# Mutating a minibinder against a Mesorhizobium KTSC domain

The target is a KTSC domain-containing protein from an unclassified Mesorhizobium.

Target sequence: MPSTSIEKTKYDPTSRILSVWFVASGKRYDFEEVPPETYAALRSAFVKGRYFNDHIRNHFRYRQVPD

Starting minibinder: NEEEEAGEIDENGGVSLAFALRQMNIHARMFLAKYPGDPEFARMVKVQLKVMKKTLKTDKFKSVDELNAWLDDTLSMVLMAFEMSQAVKAKAAQ

Computed backbone of the complex, before any changes:
Amino acid sequence: MPSTSIEKTKYDPTSRILSVWFVASGKRYDFEEVPPETYAALRSAFVKGRYFNDHIRNHFRYRQVPD
Amino acid sequence: NEEEEAGEIDENGGVSLAFALRQMNIHARMFLAKYPGDPEFARMVKVQLKVMKKTLKTDKFKSVDELNAWLDDTLSMVLMAFEMSQAVKAKAAQ
């Protein structure tokens, strides 16, 4: 499995929305105004959890997407 | 000497499944203590442990340090997901 904590990600470079599906909660979160270089860095990170917490979680507004 | 090797490293040179599962449970207990008694966090950790157990059964780690780093990073993501869920709930209650 590519990541055991994130089920999948989706990035729309036009809207700059990064969508993240978490395994443990089954929830999707959309992060707003995410630069393409930040998404590229997340994809290439070996320790994705550390990168996510340090560079994404507290740097971009996010919301939980219902169902 | 041989008992230590049988407990951590198997005959193929990787971290044994039995040891890896024990380490996973130790790490899980440490993370659960961060929100003791919280049923949502406990459920989330349990879901993640099922996936982690499958990984340990199919993949081998080359060292105890590699295993522990992966366990910590993976469970840290569960903690983060729980805290994000709590933050969303707190905002909705305003």

All structures and binding changes described here are computer predictions, not laboratory measurements.

## Design 1: Asp73→Asn

What happens when an acid in the binder's fourth helix becomes an amide? Computed binding is about the same, so the starting design remains the incumbent, the best so far.

Asp73 rests against target Val47 and hydrogen-bonds to the backbone of target Gly49 and Arg50. Asn keeps only the Val47 contact, while binder Met77 gains one with target Phe52. Either the hydrogen bonds are dispensable or the new contact offsets them.

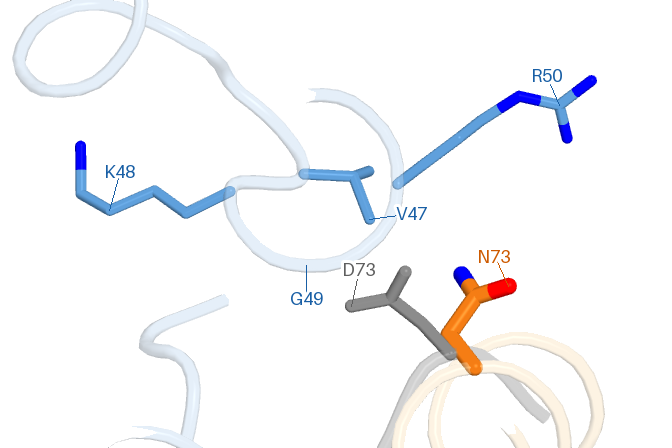
Asp73→Asn near target Val47, Lys48, Gly49 and Arg50, with the old side chain gray, the new one orange and target residues blue. The close-ups each come from a single predicted structure, whose polar contacts are dashed; the text goes by what most predictions agree on, which may be fewer bonds.

## Design 2: Met80→His

How does a polar ring fare in place of this helix 4 methionine? It ranks level with the incumbent and is not kept.

Met80 lies against target Phe22, Phe52, Asn53 and Arg57. His gives up the phenylalanines and hydrogen-bonds to Asn53 and Arg57, while binder Met77 and Met84 pick up Phe52. Polar bonding and shifted packing seem to balance the loss.

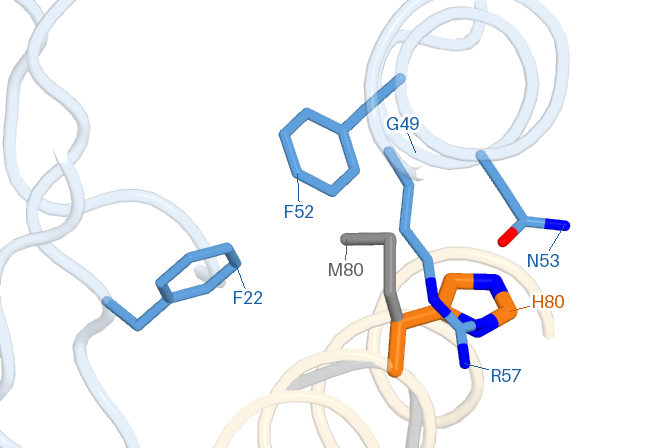
Met80→His with target Phe22, Gly49, Phe52, Asn53 and Arg57.

## Design 3: Thr55→Asp

What does an added acid do in helix 3? Predicted affinity is essentially unchanged, and Thr55 stays.

Thr55 only grazes target Thr4, whereas Asp meets target Pro2 and hydrogen-bonds to Ser3. However, binder Gln48 loses its hydrogen bond to Thr4, and binder Val51 loses contact with it too. The hold on the target's N-terminus looks rearranged rather than improved.

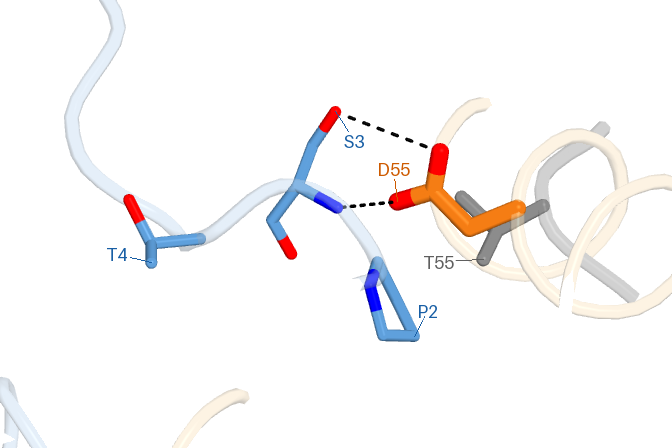
Thr55→Asp with target Pro2, Ser3 and Thr4.

## Design 4: Val47→Ile

Does an extra carbon at this helix 3 position matter? The design scores about even with the incumbent and is set aside.

Binder Val47 touches target Val23 and Ala24, but Ile touches only Ala24. The extra bulk appears to fit without finding more surface to cover.

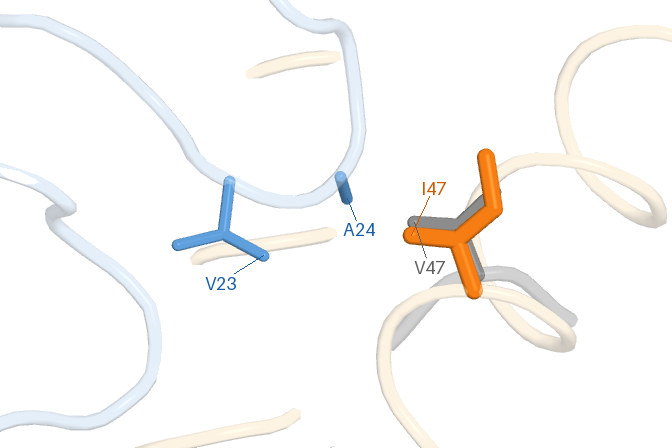
Binder Val47→Ile with target Val23 and Ala24.

## Design 5: Gln48→Val

What follows when the next residue along becomes short and nonpolar? Computed binding goes down, so Gln48 stays.

Gln48 hydrogen-bonds to the backbone of target Thr4. Val cannot, and settles against target Val23 and Ala24. Meanwhile binder Val47 loses target Ala24, and binder Met77 loses target Phe22. Both the missing bond and the disturbed packing may contribute.

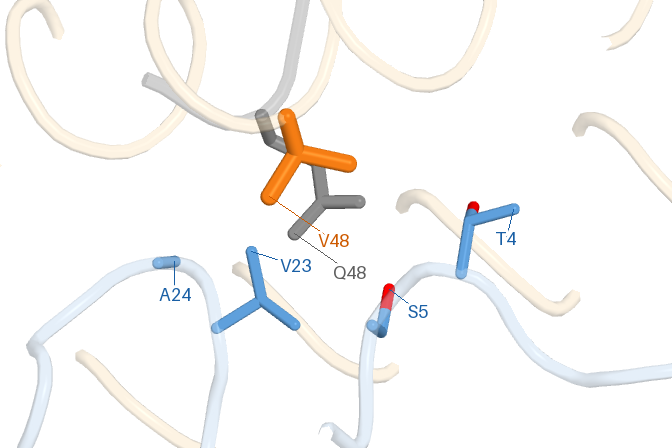
Gln48→Val with target Thr4, Ser5, Val23 and Ala24.

## Design 6: Val88→Phe

How does an aromatic ring do late in helix 4? It is predicted to bind more weakly and is dropped.

Val and Phe both lie against target Gln64, so the contacts do not explain the decline. The ring may simply be too bulky for this spot.

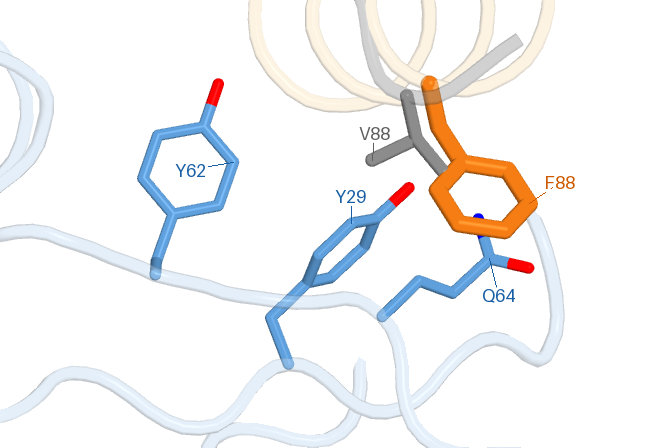
Val88→Phe with target Tyr29, Tyr62 and Gln64.

## Design 7: Glu83→His

What is the effect of exchanging this helix 4 acid for histidine? The ranking hardly moves, and the incumbent stands.

Glu83 forms a salt bridge with target Arg57, which His only brushes. Binder Val51 gains a contact with target Val23. The bridge seems to contribute little, as is common where water competes for charged groups.

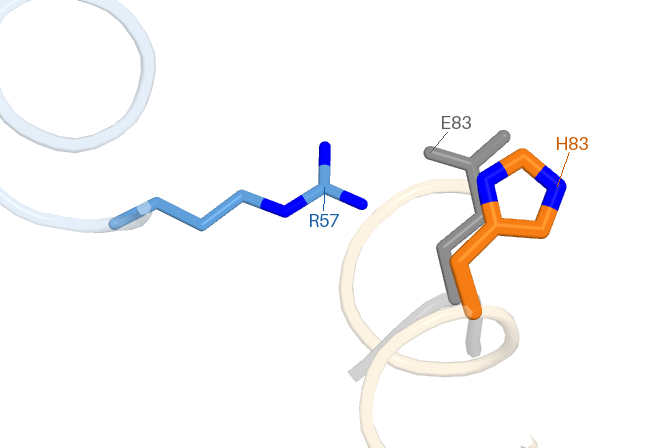
Glu83→His with target Arg57.

## Design 8: Asp72→Ser

Does removing a different charge from helix 4 register? Computed binding holds steady, and the mutation is not adopted.

Neither Asp nor Ser makes lasting contact with the target, which probably explains the indifference.

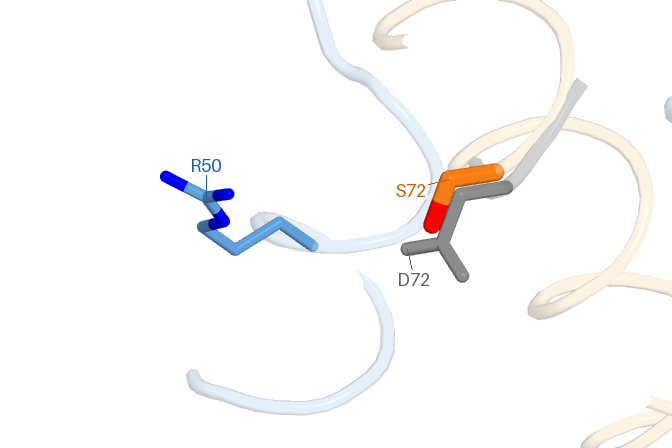
Asp72→Ser with target Arg50.

## Design 9: Arg43→Lys + Val51→Thr

What do these conservative mutations in helix 3 do together? Predicted affinity stays about where it was, and neither is kept.

Arg43 skims target Ala24, while Lys has no stable contact. Thr51 sits against target Thr4, as the similarly shaped Val does. Elsewhere, binder Met77 gains target Phe52, and binder Ser85 loses its backbone hydrogen bond to target Tyr29. The pair is tolerated, though separate effects could cancel.

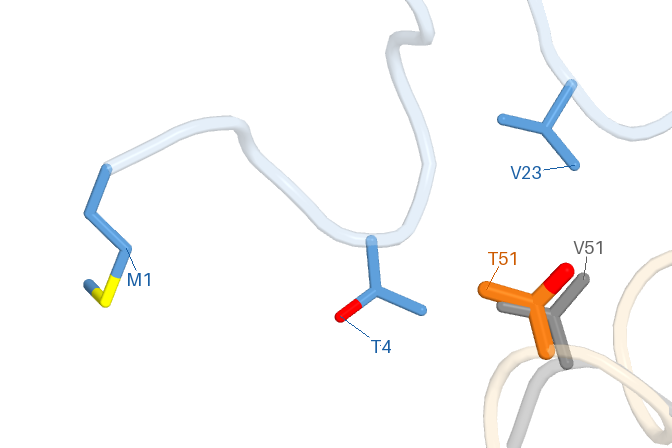
Val51→Thr with target Met1, Thr4 and Val23.

## Design 10: Met77→Glu

What happens with an acid in place of this helix 4 methionine? The design scores below the incumbent, and Met77 is retained.

Met77 nestles among target Ser5, Ile6, Phe22 and Gly49. Glu hydrogen-bonds to target Ser3 and Ser5 and the backbone of Gly49 and Arg50, but abandons Ile6 and Phe22. Binder Thr74 also loses its backbone hydrogen bond to target Ser5. The new bonds apparently cannot repay the lost hydrophobic packing and the likely cost of burying a charge.

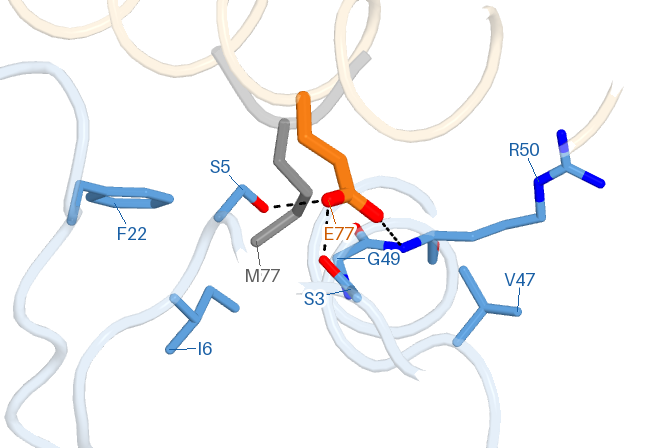
Met77→Glu with target Ser3, Ser5, Ile6, Phe22, Val47, Gly49 and Arg50.

## Design 11: Ser85→Asp

How does an acid fare in place of a serine further along helix 4? Computed binding goes up, and this design becomes the incumbent.

Ser85 hydrogen-bonds to target Tyr29 through its backbone. Asp keeps that bond and adds one from its side chain, a good acceptor for a tyrosine hydroxyl. Binder Met84 and Val88 also make new contacts with Tyr29. Binder Met77 gains target Phe52, although binder Met80 loses target Phe22. A firmer hold around Tyr29 is the likely benefit.

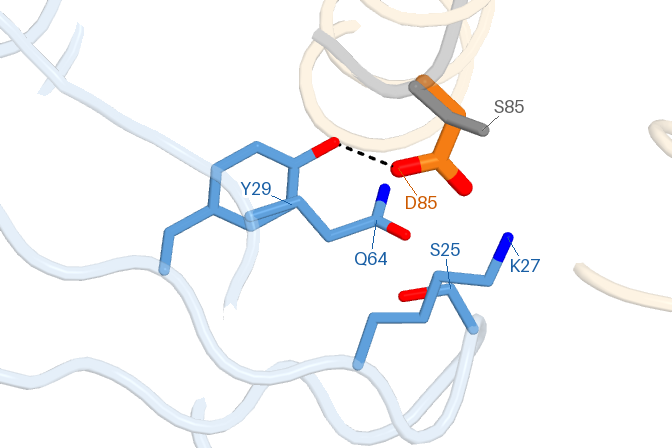
Ser85→Asp with target Ser25, Lys27, Tyr29 and Gln64.

## Design 12: Val88→Ile

With Asp85 in place, what does a slightly larger residue do at position 88? Predicted affinity decreases, so Val88 stays.

Ile retains Val's contacts with target Tyr29 and Gln64 and adds Tyr62. Yet the Asp85 side chain and Met84 backbone of the binder lose their hydrogen bonds to Tyr29. Asp85 pairs with target Lys27 instead, and binder Lys89 comes near that same positive charge. Since Phe also ranks lower here, extra bulk seems unwelcome.

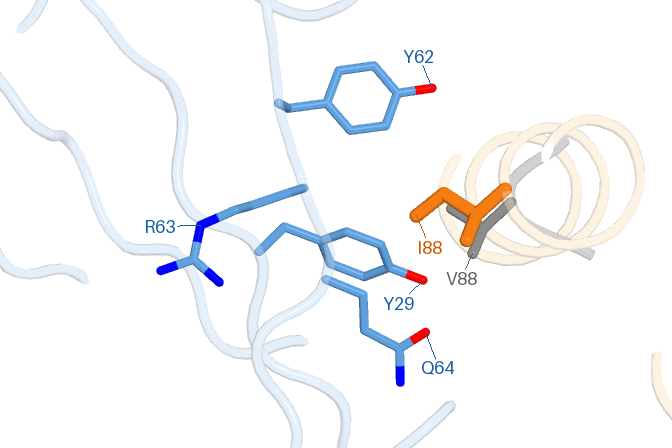
Val88→Ile with target Tyr29, Tyr62, Arg63 and Gln64.

## Design 13: Asp85→Tyr

What if position 85 carries an aromatic side chain? The design ranks lower, and Asp85 remains.

Tyr leans on target Lys27 and keeps the backbone bond to target Tyr29, but loses the side-chain bond. The Tyr29 contacts that binder Met84 and Val88 gained in design 11 also disappear. This supports the idea that a short acceptor organizes the region better than either Ser or Tyr.

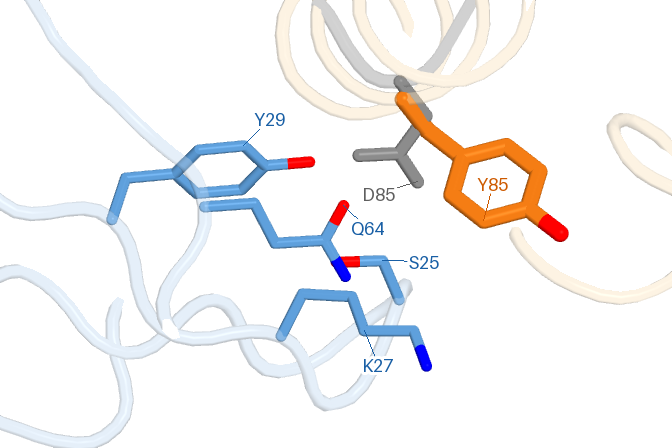
Asp85→Tyr with target Ser25, Lys27, Tyr29 and Gln64.

## Design 14: Met84→Gln

How does a polar residue of similar length compare with this helix 4 methionine? Weaker binding is predicted, and the incumbent is unchanged.

Met84 touches target Phe22, Tyr29, Phe31, Arg57 and Tyr62. Gln keeps the tyrosines and the backbone bond to Tyr29 but loses the rest. This largely aromatic pocket probably needs a nonpolar occupant.

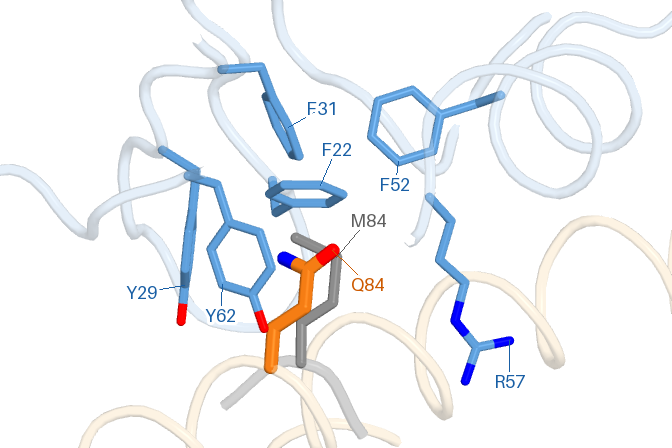
Met84→Gln with target Phe22, Tyr29, Phe31, Phe52, Arg57 and Tyr62.

## Design 15: Val47→Ile + Asp59→Thr

What comes of pairing the earlier isoleucine with a loop mutation? The design scores on a par with the incumbent, and neither mutation carries forward.

Binder Ile47 again keeps target Ala24 and loses Val23. In the loop, Asp59 and Thr59 alike make only glancing contact with target Met1. Neither site seems to gain useful surface.

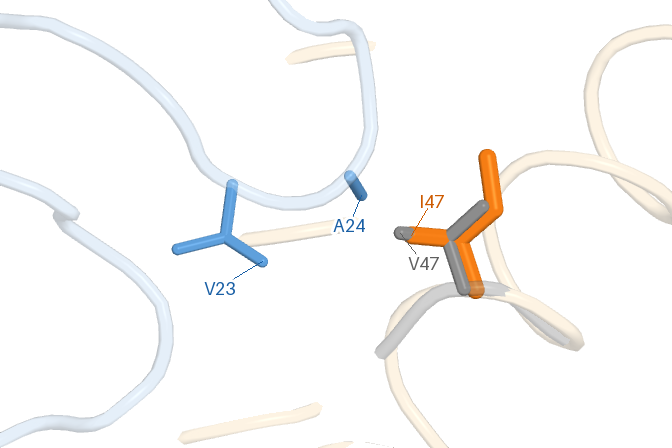
Binder Val47→Ile with target Val23 and Ala24.

## Design 16: Met80→Ile

What does a branched nonpolar side chain do at position 80? Predicted affinity increases, making this the new incumbent.

In the Asp85 background, Met80 touches target Gly49 and Asn53. Ile lies against target Phe52, Asn53 and Arg57, and binder Met84 now reaches Phe52 too. Binder Gln48 also gains target Val23. A compact, less flexible hydrophobe may seat better on Phe52. His, which made no difference in the starting background, lacks that direct contact.

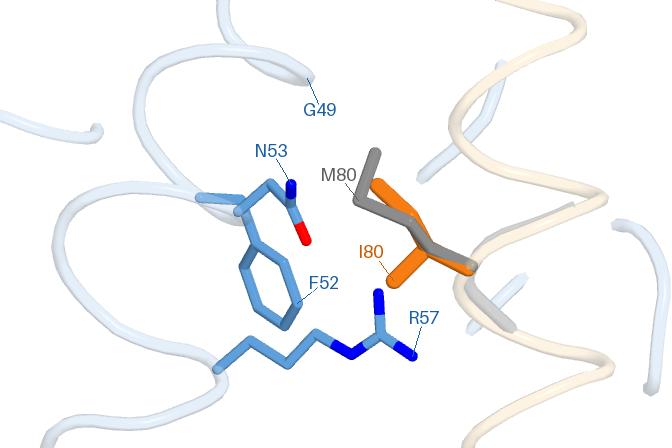
Met80→Ile with target Gly49, Phe52, Asn53 and Arg57.

## Design 17: Ala69→Ile + Glu83→Gln

How do a larger hydrophobe and a neutral amide fare together in helix 4? The design is predicted to bind more tightly, and both mutations enter the incumbent.

Ala69 has no stable target contact, whereas Ile lightly touches target Phe46 and Val47. Gln83 replaces the salt bridge to target Arg57 with a hydrogen bond. Added nonpolar contact could help, as could an Arg57 partner that sheds water more easily. Neither mutation is tested alone, so the credit cannot be assigned.

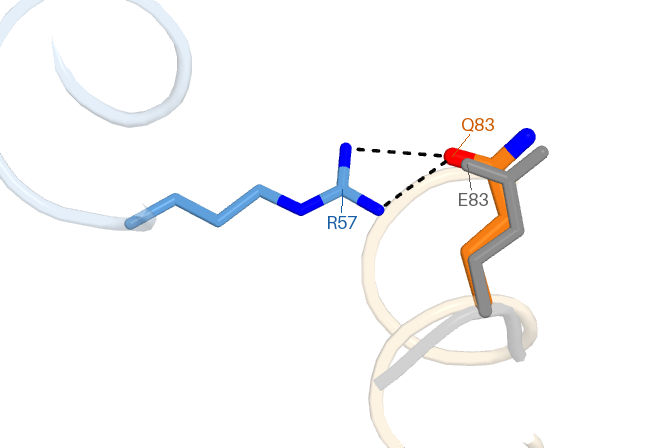
Glu83→Gln with target Arg57.

## Design 18: Leu79→Ile

Does swapping leucine for its isomer in helix 4 matter? Computed binding is about the same, and Leu79 stays.

Neither residue holds a contact with the target. Binder Glu66 gains target Met1, and binder Thr74 trades its backbone bond to target Ser5 for simple contact, with no evident net effect.

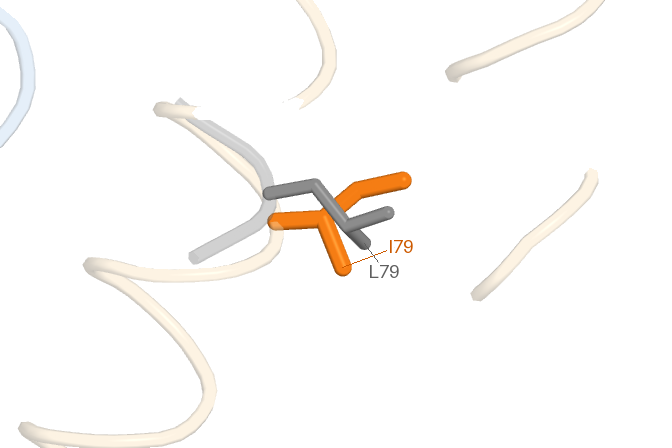
Leu79→Ile, with no target residue close enough to be drawn.

## The resulting binder

Design 17 is the best overall, carrying Ala69→Ile + Met80→Ile + Glu83→Gln + Ser85→Asp. It ranks far higher than the starting design, and its interface is predicted with confidence.

Final sequence: NEEEEAGEIDENGGVSLAFALRQMNIHARMFLAKYPGDPEFARMVKVQLKVMKKTLKTDKFKSVDELNIWLDDTLSMVLIAFQMDQAVKAKAAQ

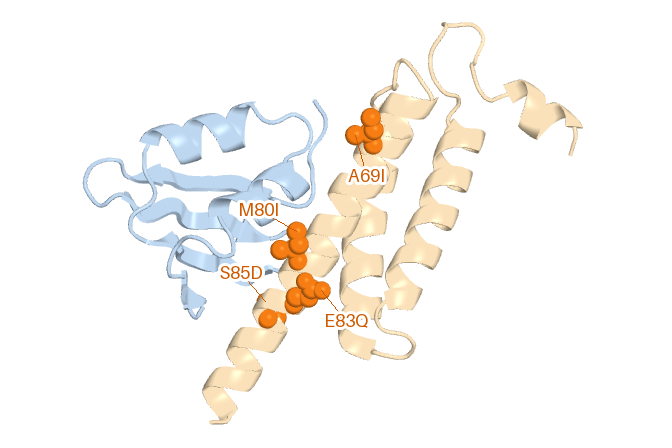
The final complex, with the target pale blue, the binder pale orange and side chains that differ from the start as orange spheres.

## What this target wants

The predictions favor a nonpolar face on binder helix 4. Met77 covers target Ile6, Phe22 and Phe52, while Met84 fills the pocket around target Phe22, Tyr29, Phe31 and Tyr62. Between them, compact Ile80 meets target Phe52. Binder Val78 and Ala81 complete this face, and Met44 and Val47 in helix 3 cover target Ala24, though only Val47 among these is varied.

Around that core, the predictions favor well-placed polar groups: binder Asp85 bonding to target Tyr29, and binder Gln48 to the backbone of target Thr4. Binder Ile69 and Gln83 are favored as a pair, and a salt bridge to target Arg57 appears optional. The mutations tried at binder positions 43, 47, 51, 55, 59, 72, 73 and 79 make little difference.

The predictions disfavor an acid at binder position 77, an amide at 84, a short hydrophobe at 48, an aromatic ring in place of Asp85, and enlarging Val88. New hydrogen bonds or contacts seem to help only when the existing nonpolar packing and the hold on target Tyr29 are largely preserved.